The target, a DUF3846 domain-containing protein from Rhodospirillales: MSVLPIGHLEFTRADIHILLNRGCELVDRGLAGACVPVETDAGELVIALLDYDHQCLICAIGKAQGWYYALDAAWQPLAQGRFIDDVLAILPGALEAHRPAAANAC

The starting design, an 85-residue minibinder: MHVHRERAFLPGYRSVSLRARTEEELPPDVLNLILRVAAYLAVNKLRRRRPSPSRRRFRFIIKMYALDEDTDLVPVEVEVTLERA

Every structure and outcome here was predicted, and none was measured.

The binder's first helix lay against target Val36, Leu50 and the loop around Gln55. Its third strand paired with the target backbone at Pro37 and Glu39, while the following loop and strand met the target helix bearing Arg13, Ile16 and His17. Each candidate was made from the template, the best design at that point. Residues belong to the binder unless marked as the target's.

## Candidate 1: Y40L, Y65I, D72L

Tyr40 had touched target Leu50, Gln55 and Cys56, Tyr65 had hydrogen-bonded to target Pro37 and Glu39, and Asp72 had formed a salt bridge with target Arg13. After these swaps, the binder showed a large loss in predicted affinity relative to the template. No reliable pose emerged. Losing polar contacts may have hurt, but no single swap could be blamed.

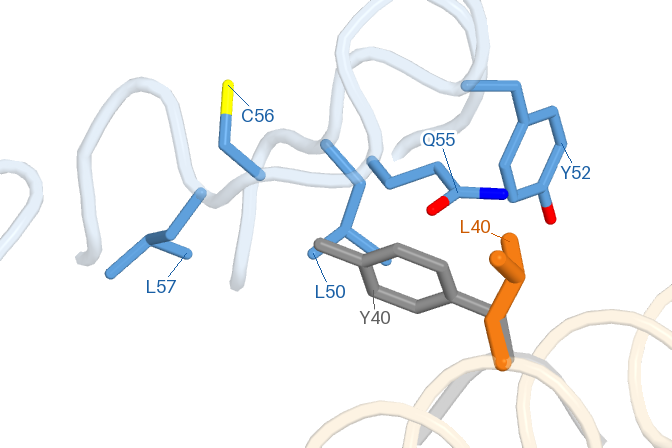
Y40L laid onto the template's pose near target Leu50, Gln55 and Cys56, with the old side chain gray, the new one orange and target residues blue. In every panel, a dashed line is a polar contact in that particular model; a bond that most other predictions lack is treated as absent in the text.

## Candidate 2: Y40F, R47E, T71E

Tyr40 had hydrogen-bonded to the backbone of target Gln55, a residue Arg47 only grazed, and Thr71 had bonded to target Arg13 and His17. Once the swaps were made, the binder was predicted to grip more loosely than the template. Its placement was uncertain, leaving the cause open.

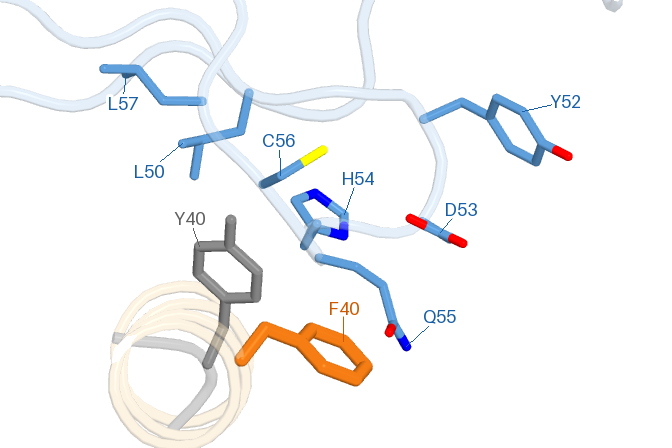
Y40F beside target Leu50, Gln55 and Cys56.

## Candidate 3: L33H, Y40W, R47D

Leu33 had brushed target Ala34, Val36 and Tyr52, while Tyr40 and Arg47 lay by target Gln55. Set against the template, this variant was far inferior in computed binding. It found no dependable pose; the bulky tryptophan was one possible cause among the three.

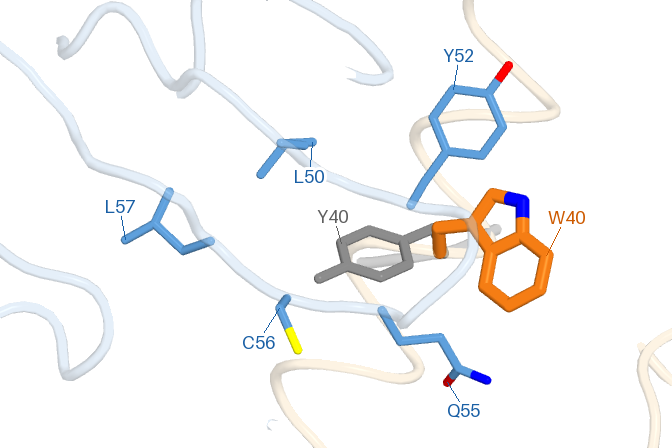
Y40W beside target Leu50, Tyr52 and Gln55.

## Candidate 4: Y40G, K63R, T71G

Tyr40 had rested on the target's Gln55 loop, Lys63 had paired backbones with target Glu39, and Thr71 had engaged target Arg13 and His17. What these swaps did was greatly boost predicted binding, and this candidate became the template.

Gly40 only skimmed the loop, Arg63 kept the backbone pairing, and Gly71 bonded to target His17 through its backbone. The pose shifted, bringing Val37 onto target His54 and Arg48 onto target Trp75, while Arg36 left target Tyr52. Removing the tyrosine may have let the helix seat better, though no swap was tested alone.

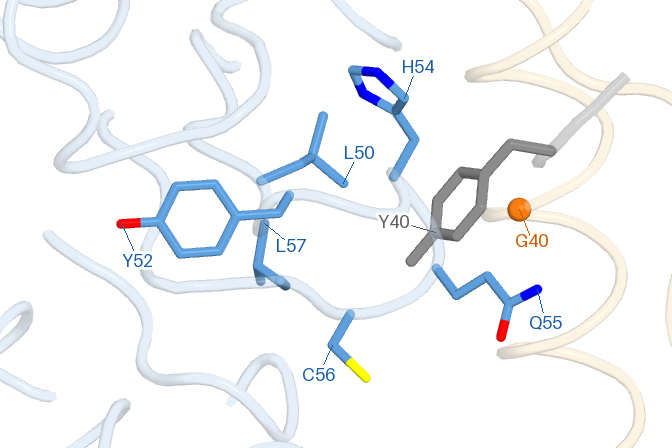
Y40G beside target His54, Gln55 and Cys56.

## Candidate 5: N44H

Asn44, on the helix, had lightly touched target Gln55 and Trp75. After N44H, predicted affinity fell far below the template's. The histidine met target Leu57 and bonded to the backbone of target Ala73, but Gly71 lost its bond to target His17. The larger ring perhaps gained local contacts at the expense of the overall fit.

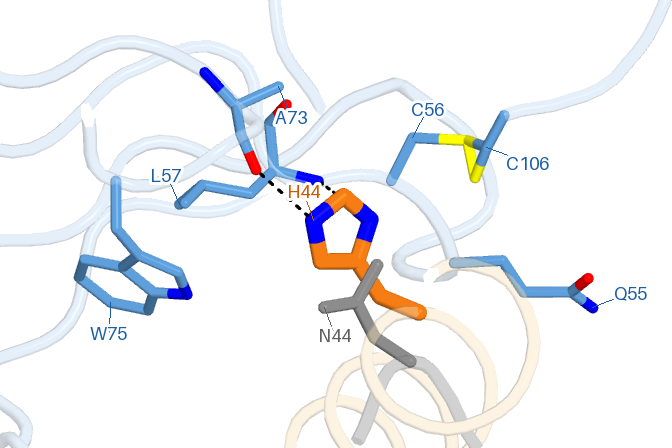
N44H among target Gln55, Leu57, Ala73 and Trp75.

## Candidate 6: E24R, K45Y, R48D

Loop residue Glu24 had made no lasting contact; on the helix, Lys45 had formed a salt bridge with target Asp41 and Arg48 had rested on target Trp75. With the swaps in place, the modelled grip was far looser than the template's. No pose could be trusted. Removing two positive side chains, suited to an acid and an aromatic ring, was a plausible cause.

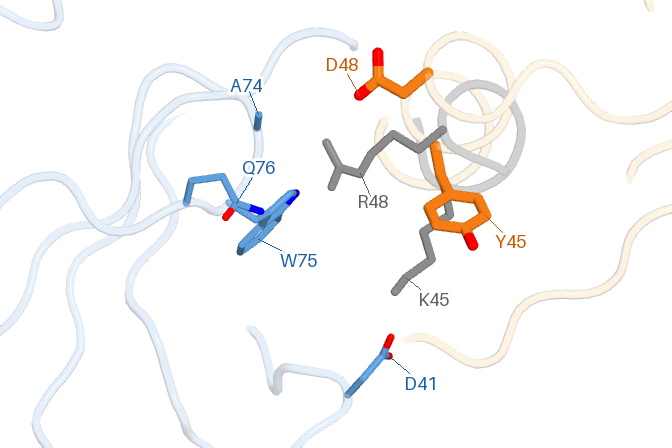
R48D and K45Y near target Asp41 and Trp75.

## Candidate 7: M64W

Met64, on the third strand, had nestled against target Val36 and Val38. Compared with the template, the M64W variant was far inferior in predicted binding. It could not be placed reliably, possibly because a rigid indole did not fit where flexible methionine had.

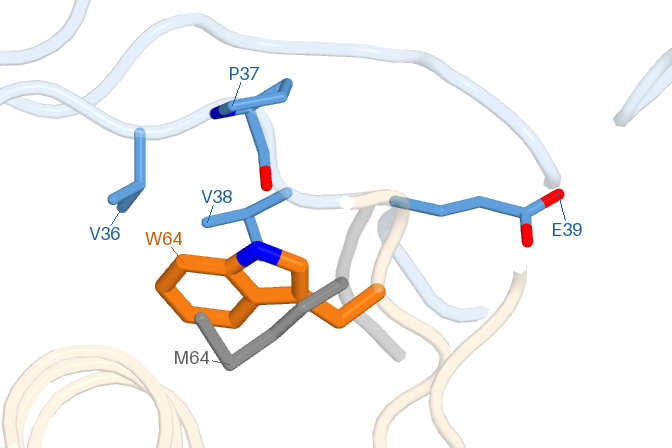
M64W beside target Val36 and Val38.

## Candidate 8: E24L

Glu24 had no steady partner on the target. E24L essentially left predicted binding as it was, and the swap was not kept. Leucine found no partner either, although Leu73 gained contact with target Pro37. This loop position apparently mattered little to the interface.

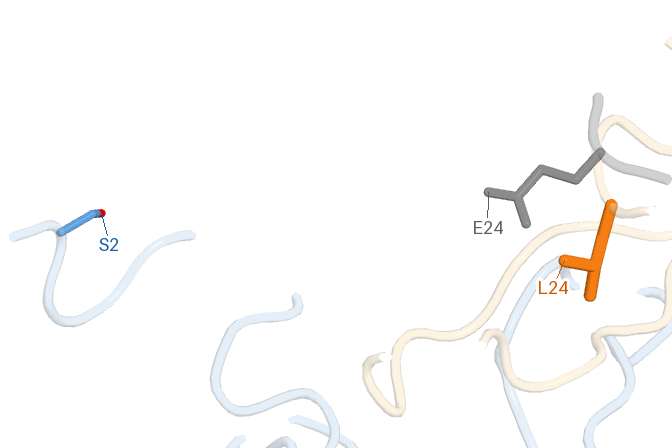
E24L shown with target Ser2.

## Candidate 9: I34Y

Ile34, on the helix, had made no consistent target contact. After I34Y, the binder showed a large gain in predicted affinity and became the new template. Tyr34 lay against target Val36, and Leu41 gained contact with target Trp75. The longer aromatic side chain probably reached a hydrophobic surface that isoleucine could not, steadying the helix.

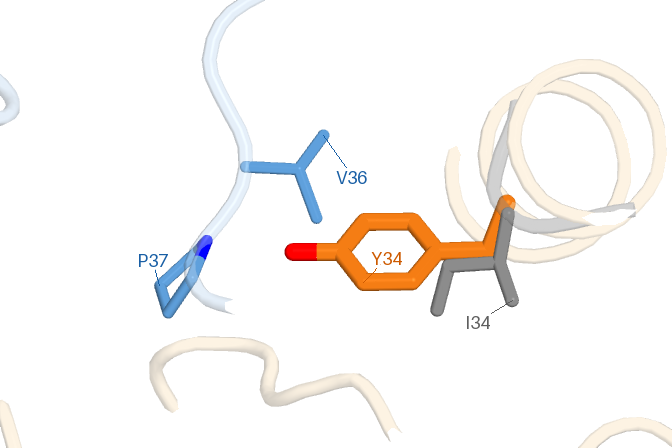
I34Y beside target Val36 and Pro37.

## Candidate 10: Y34I, V37L, K45Y

Tyr34 had covered target Val36, Val37 had fitted among target Val36, Leu50 and His54, and Lys45 had paired with target Asp41. Once all three were swapped, the binder was expected to hold far more loosely than the template. No credible pose resulted. Undoing I34Y probably contributed, while the effects of the other swaps could not be separated.

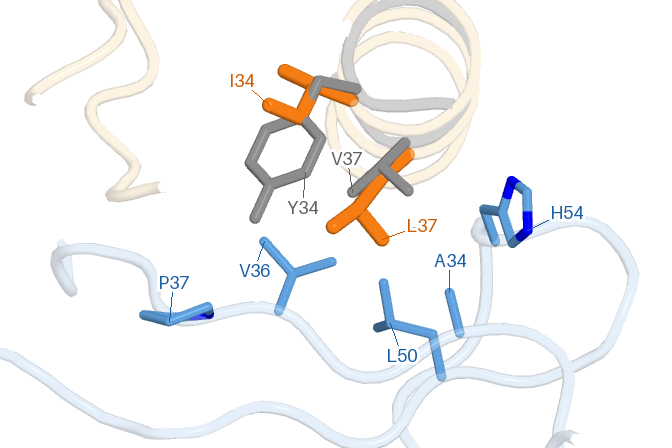
V37L and Y34I laid onto the template's pose near target Val36, Leu50 and His54.

## Candidate 11: G40N

Gly40 had only skimmed target Asp53, His54 and Gln55. Set against the template, G40N was far inferior in modelled binding. Asparagine bonded to the backbone of target His54 and touched target Gln55, but Leu41 lost target Leu50 and Trp75, and Val43 lost target Gln55. A side chain here probably propped the helix away, consistent with the poor showing of candidates carrying leucine, phenylalanine or tryptophan at this position.

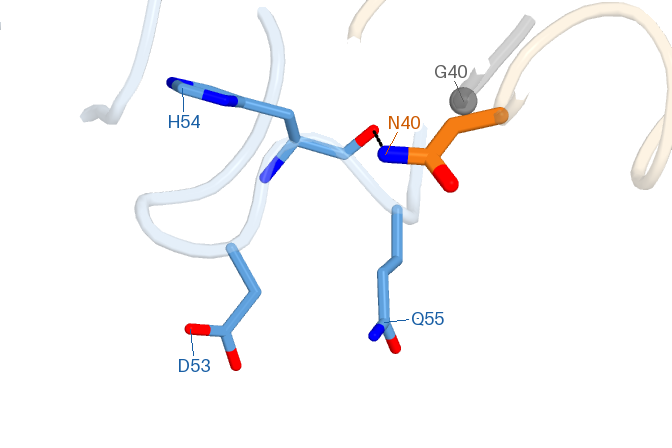
G40N beside target Asp53, His54 and Gln55.

## Candidate 12: M64L

Met64 had spanned target Val36 and Val38. In effect, M64L left predicted binding about the same, and the template kept methionine. Leucine retained only target Val38, and Tyr65 stopped packing against target Glu39. A medium-sized aliphatic side chain seemed sufficient where tryptophan had been too bulky.

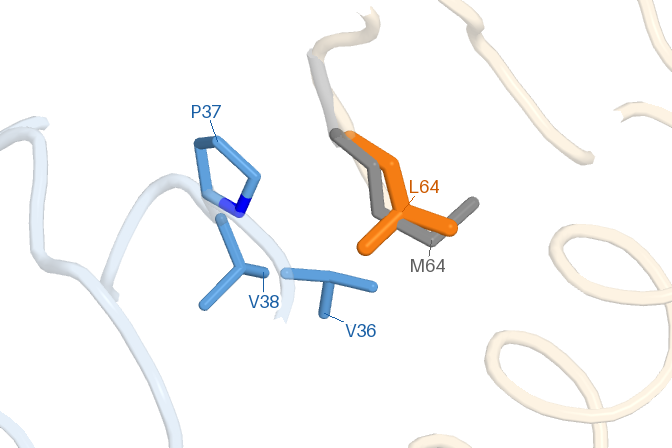
M64L beside target Val36 and Val38.

## Candidate 13: R47V

In this template, Arg47 on the helix had hydrogen-bonded to target Gln55. After R47V, the binder showed a loss in computed affinity. Valine made no lasting contact, Leu41 parted from target Leu50 and Trp75, and Tyr65 left target Ile6. Arginine's long polar reach may have helped hold the helix in place.

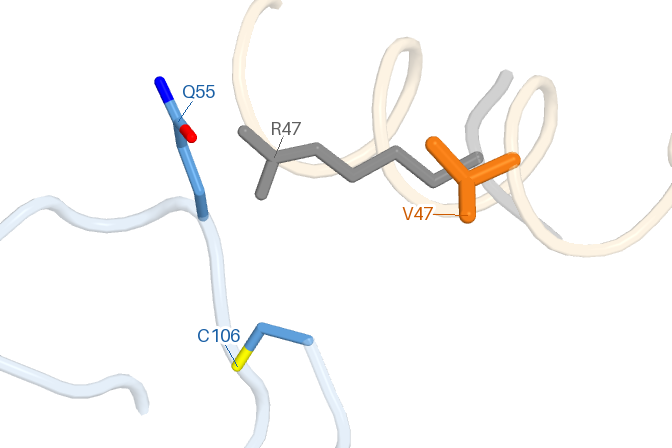
R47V near target Gln55 and Cys106.

## Candidate 14: L41A

Leu41, on the helix, had lain against target Leu50 and Trp75. Once L41A was made, the predicted grip was far looser than the template's. Alanine held neither partner, and the binder adopted a different pose, suggesting that leucine had served as a hydrophobic anchor.

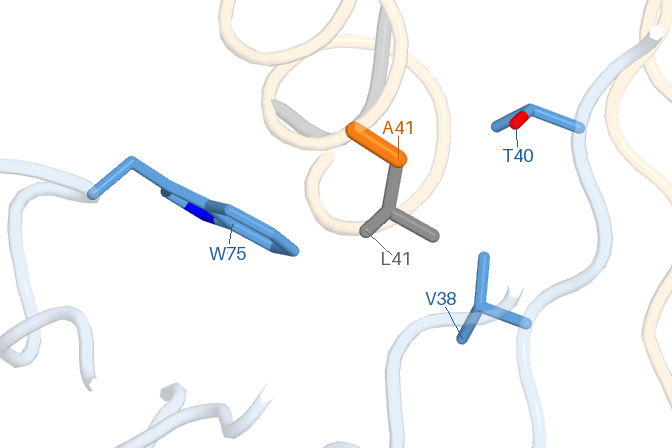
L41A with the old binder laid onto the new pose, near target Val38, Thr40 and Trp75.

## Candidate 15: R48M, L67Y, D70N

Arg48 had leaned on target Trp75 and Leu67 on target Leu20, while the backbone of loop residue Asp70 had bonded to target Arg13. Beside the template, this variant was far inferior in predicted binding. Tyr67 reached both target Ile16 and Leu20, but Met48 and Asn70 only grazed the former partners. Those losses may have outweighed the added packing, though no swap was isolated.

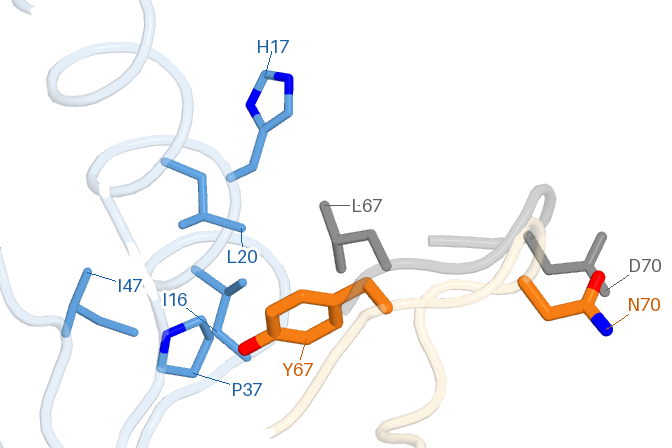
L67Y and D70N near target Ile16, His17 and Leu20.

## Candidate 16: R36M, D70S, L73F

Arg36 had brushed target His54, Asp70 had bonded to target Arg13, and Leu73, on the fourth strand, had touched target Ile16. What these swaps did was reduce predicted binding, so the template stood.

Met36 remained peripheral, Phe73 added target Pro37 and Leu45, and Arg47 bonded to the backbone of target Cys106. However, Ser70 lost the bond to target Arg13, Leu41 left target Trp75, and Tyr65 left target Ile6. The new contacts apparently did not repay those losses.

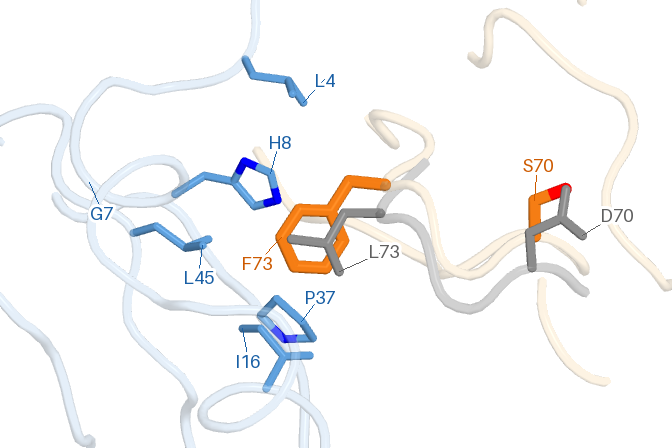
L73F and D70S near target Ile16, Pro37 and Leu45.

Candidate 9 was the best design overall, carrying I34Y, Y40G, K63R and T71G, with predicted binding far better than the start's.

Its sequence: MHVHRERAFLPGYRSVSLRARTEEELPPDVLNLYLRVAAGLAVNKLRRRRPSPSRRRFRFIIRMYALDEDGDLVPVEVEVTLERA

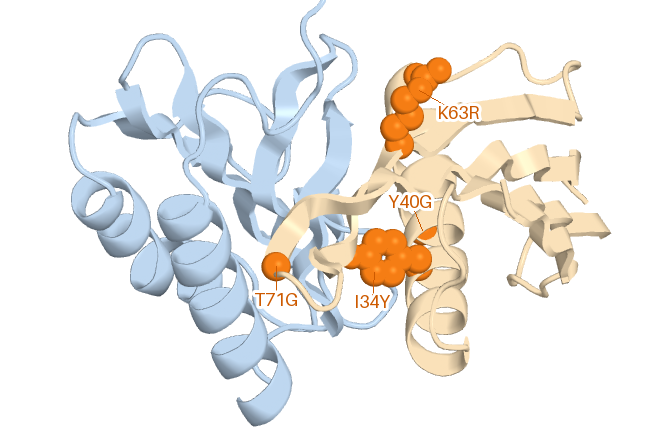
The whole final complex, with the target pale blue, the binder pale orange and side chains that differ from the start as orange spheres.

Along the binder's helix, the predictions favored tyrosine at 34 and valine at 37 over target Val36, glycine at 40 beside the target's Gln55 loop, and leucine at 41 against target Leu50 and Trp75. Polar residues completed that face: compact Asn44 bonded to target Gln55 and Trp75, Lys45 paired with target Asp41, Arg47 reached target Gln55, and Arg48 rested on target Trp75.

Along the strands, the favored design paired the backbones of Arg63 and Tyr65 with target Glu39 and Pro37, and position 64 accepted methionine or leucine. Leu67 and Leu73 covered target Leu20 and Ile16, Asp70 and Asp72 held target Arg13, and Gly71 bonded to target His17, although these five positions were varied only in combination.

The predictions argued most clearly against adding a side chain at 40, placing bulky rings at 44 or 64, and shortening 41 or 47. New contacts tended to be a poor trade when they cost Leu41 its packing against target Trp75.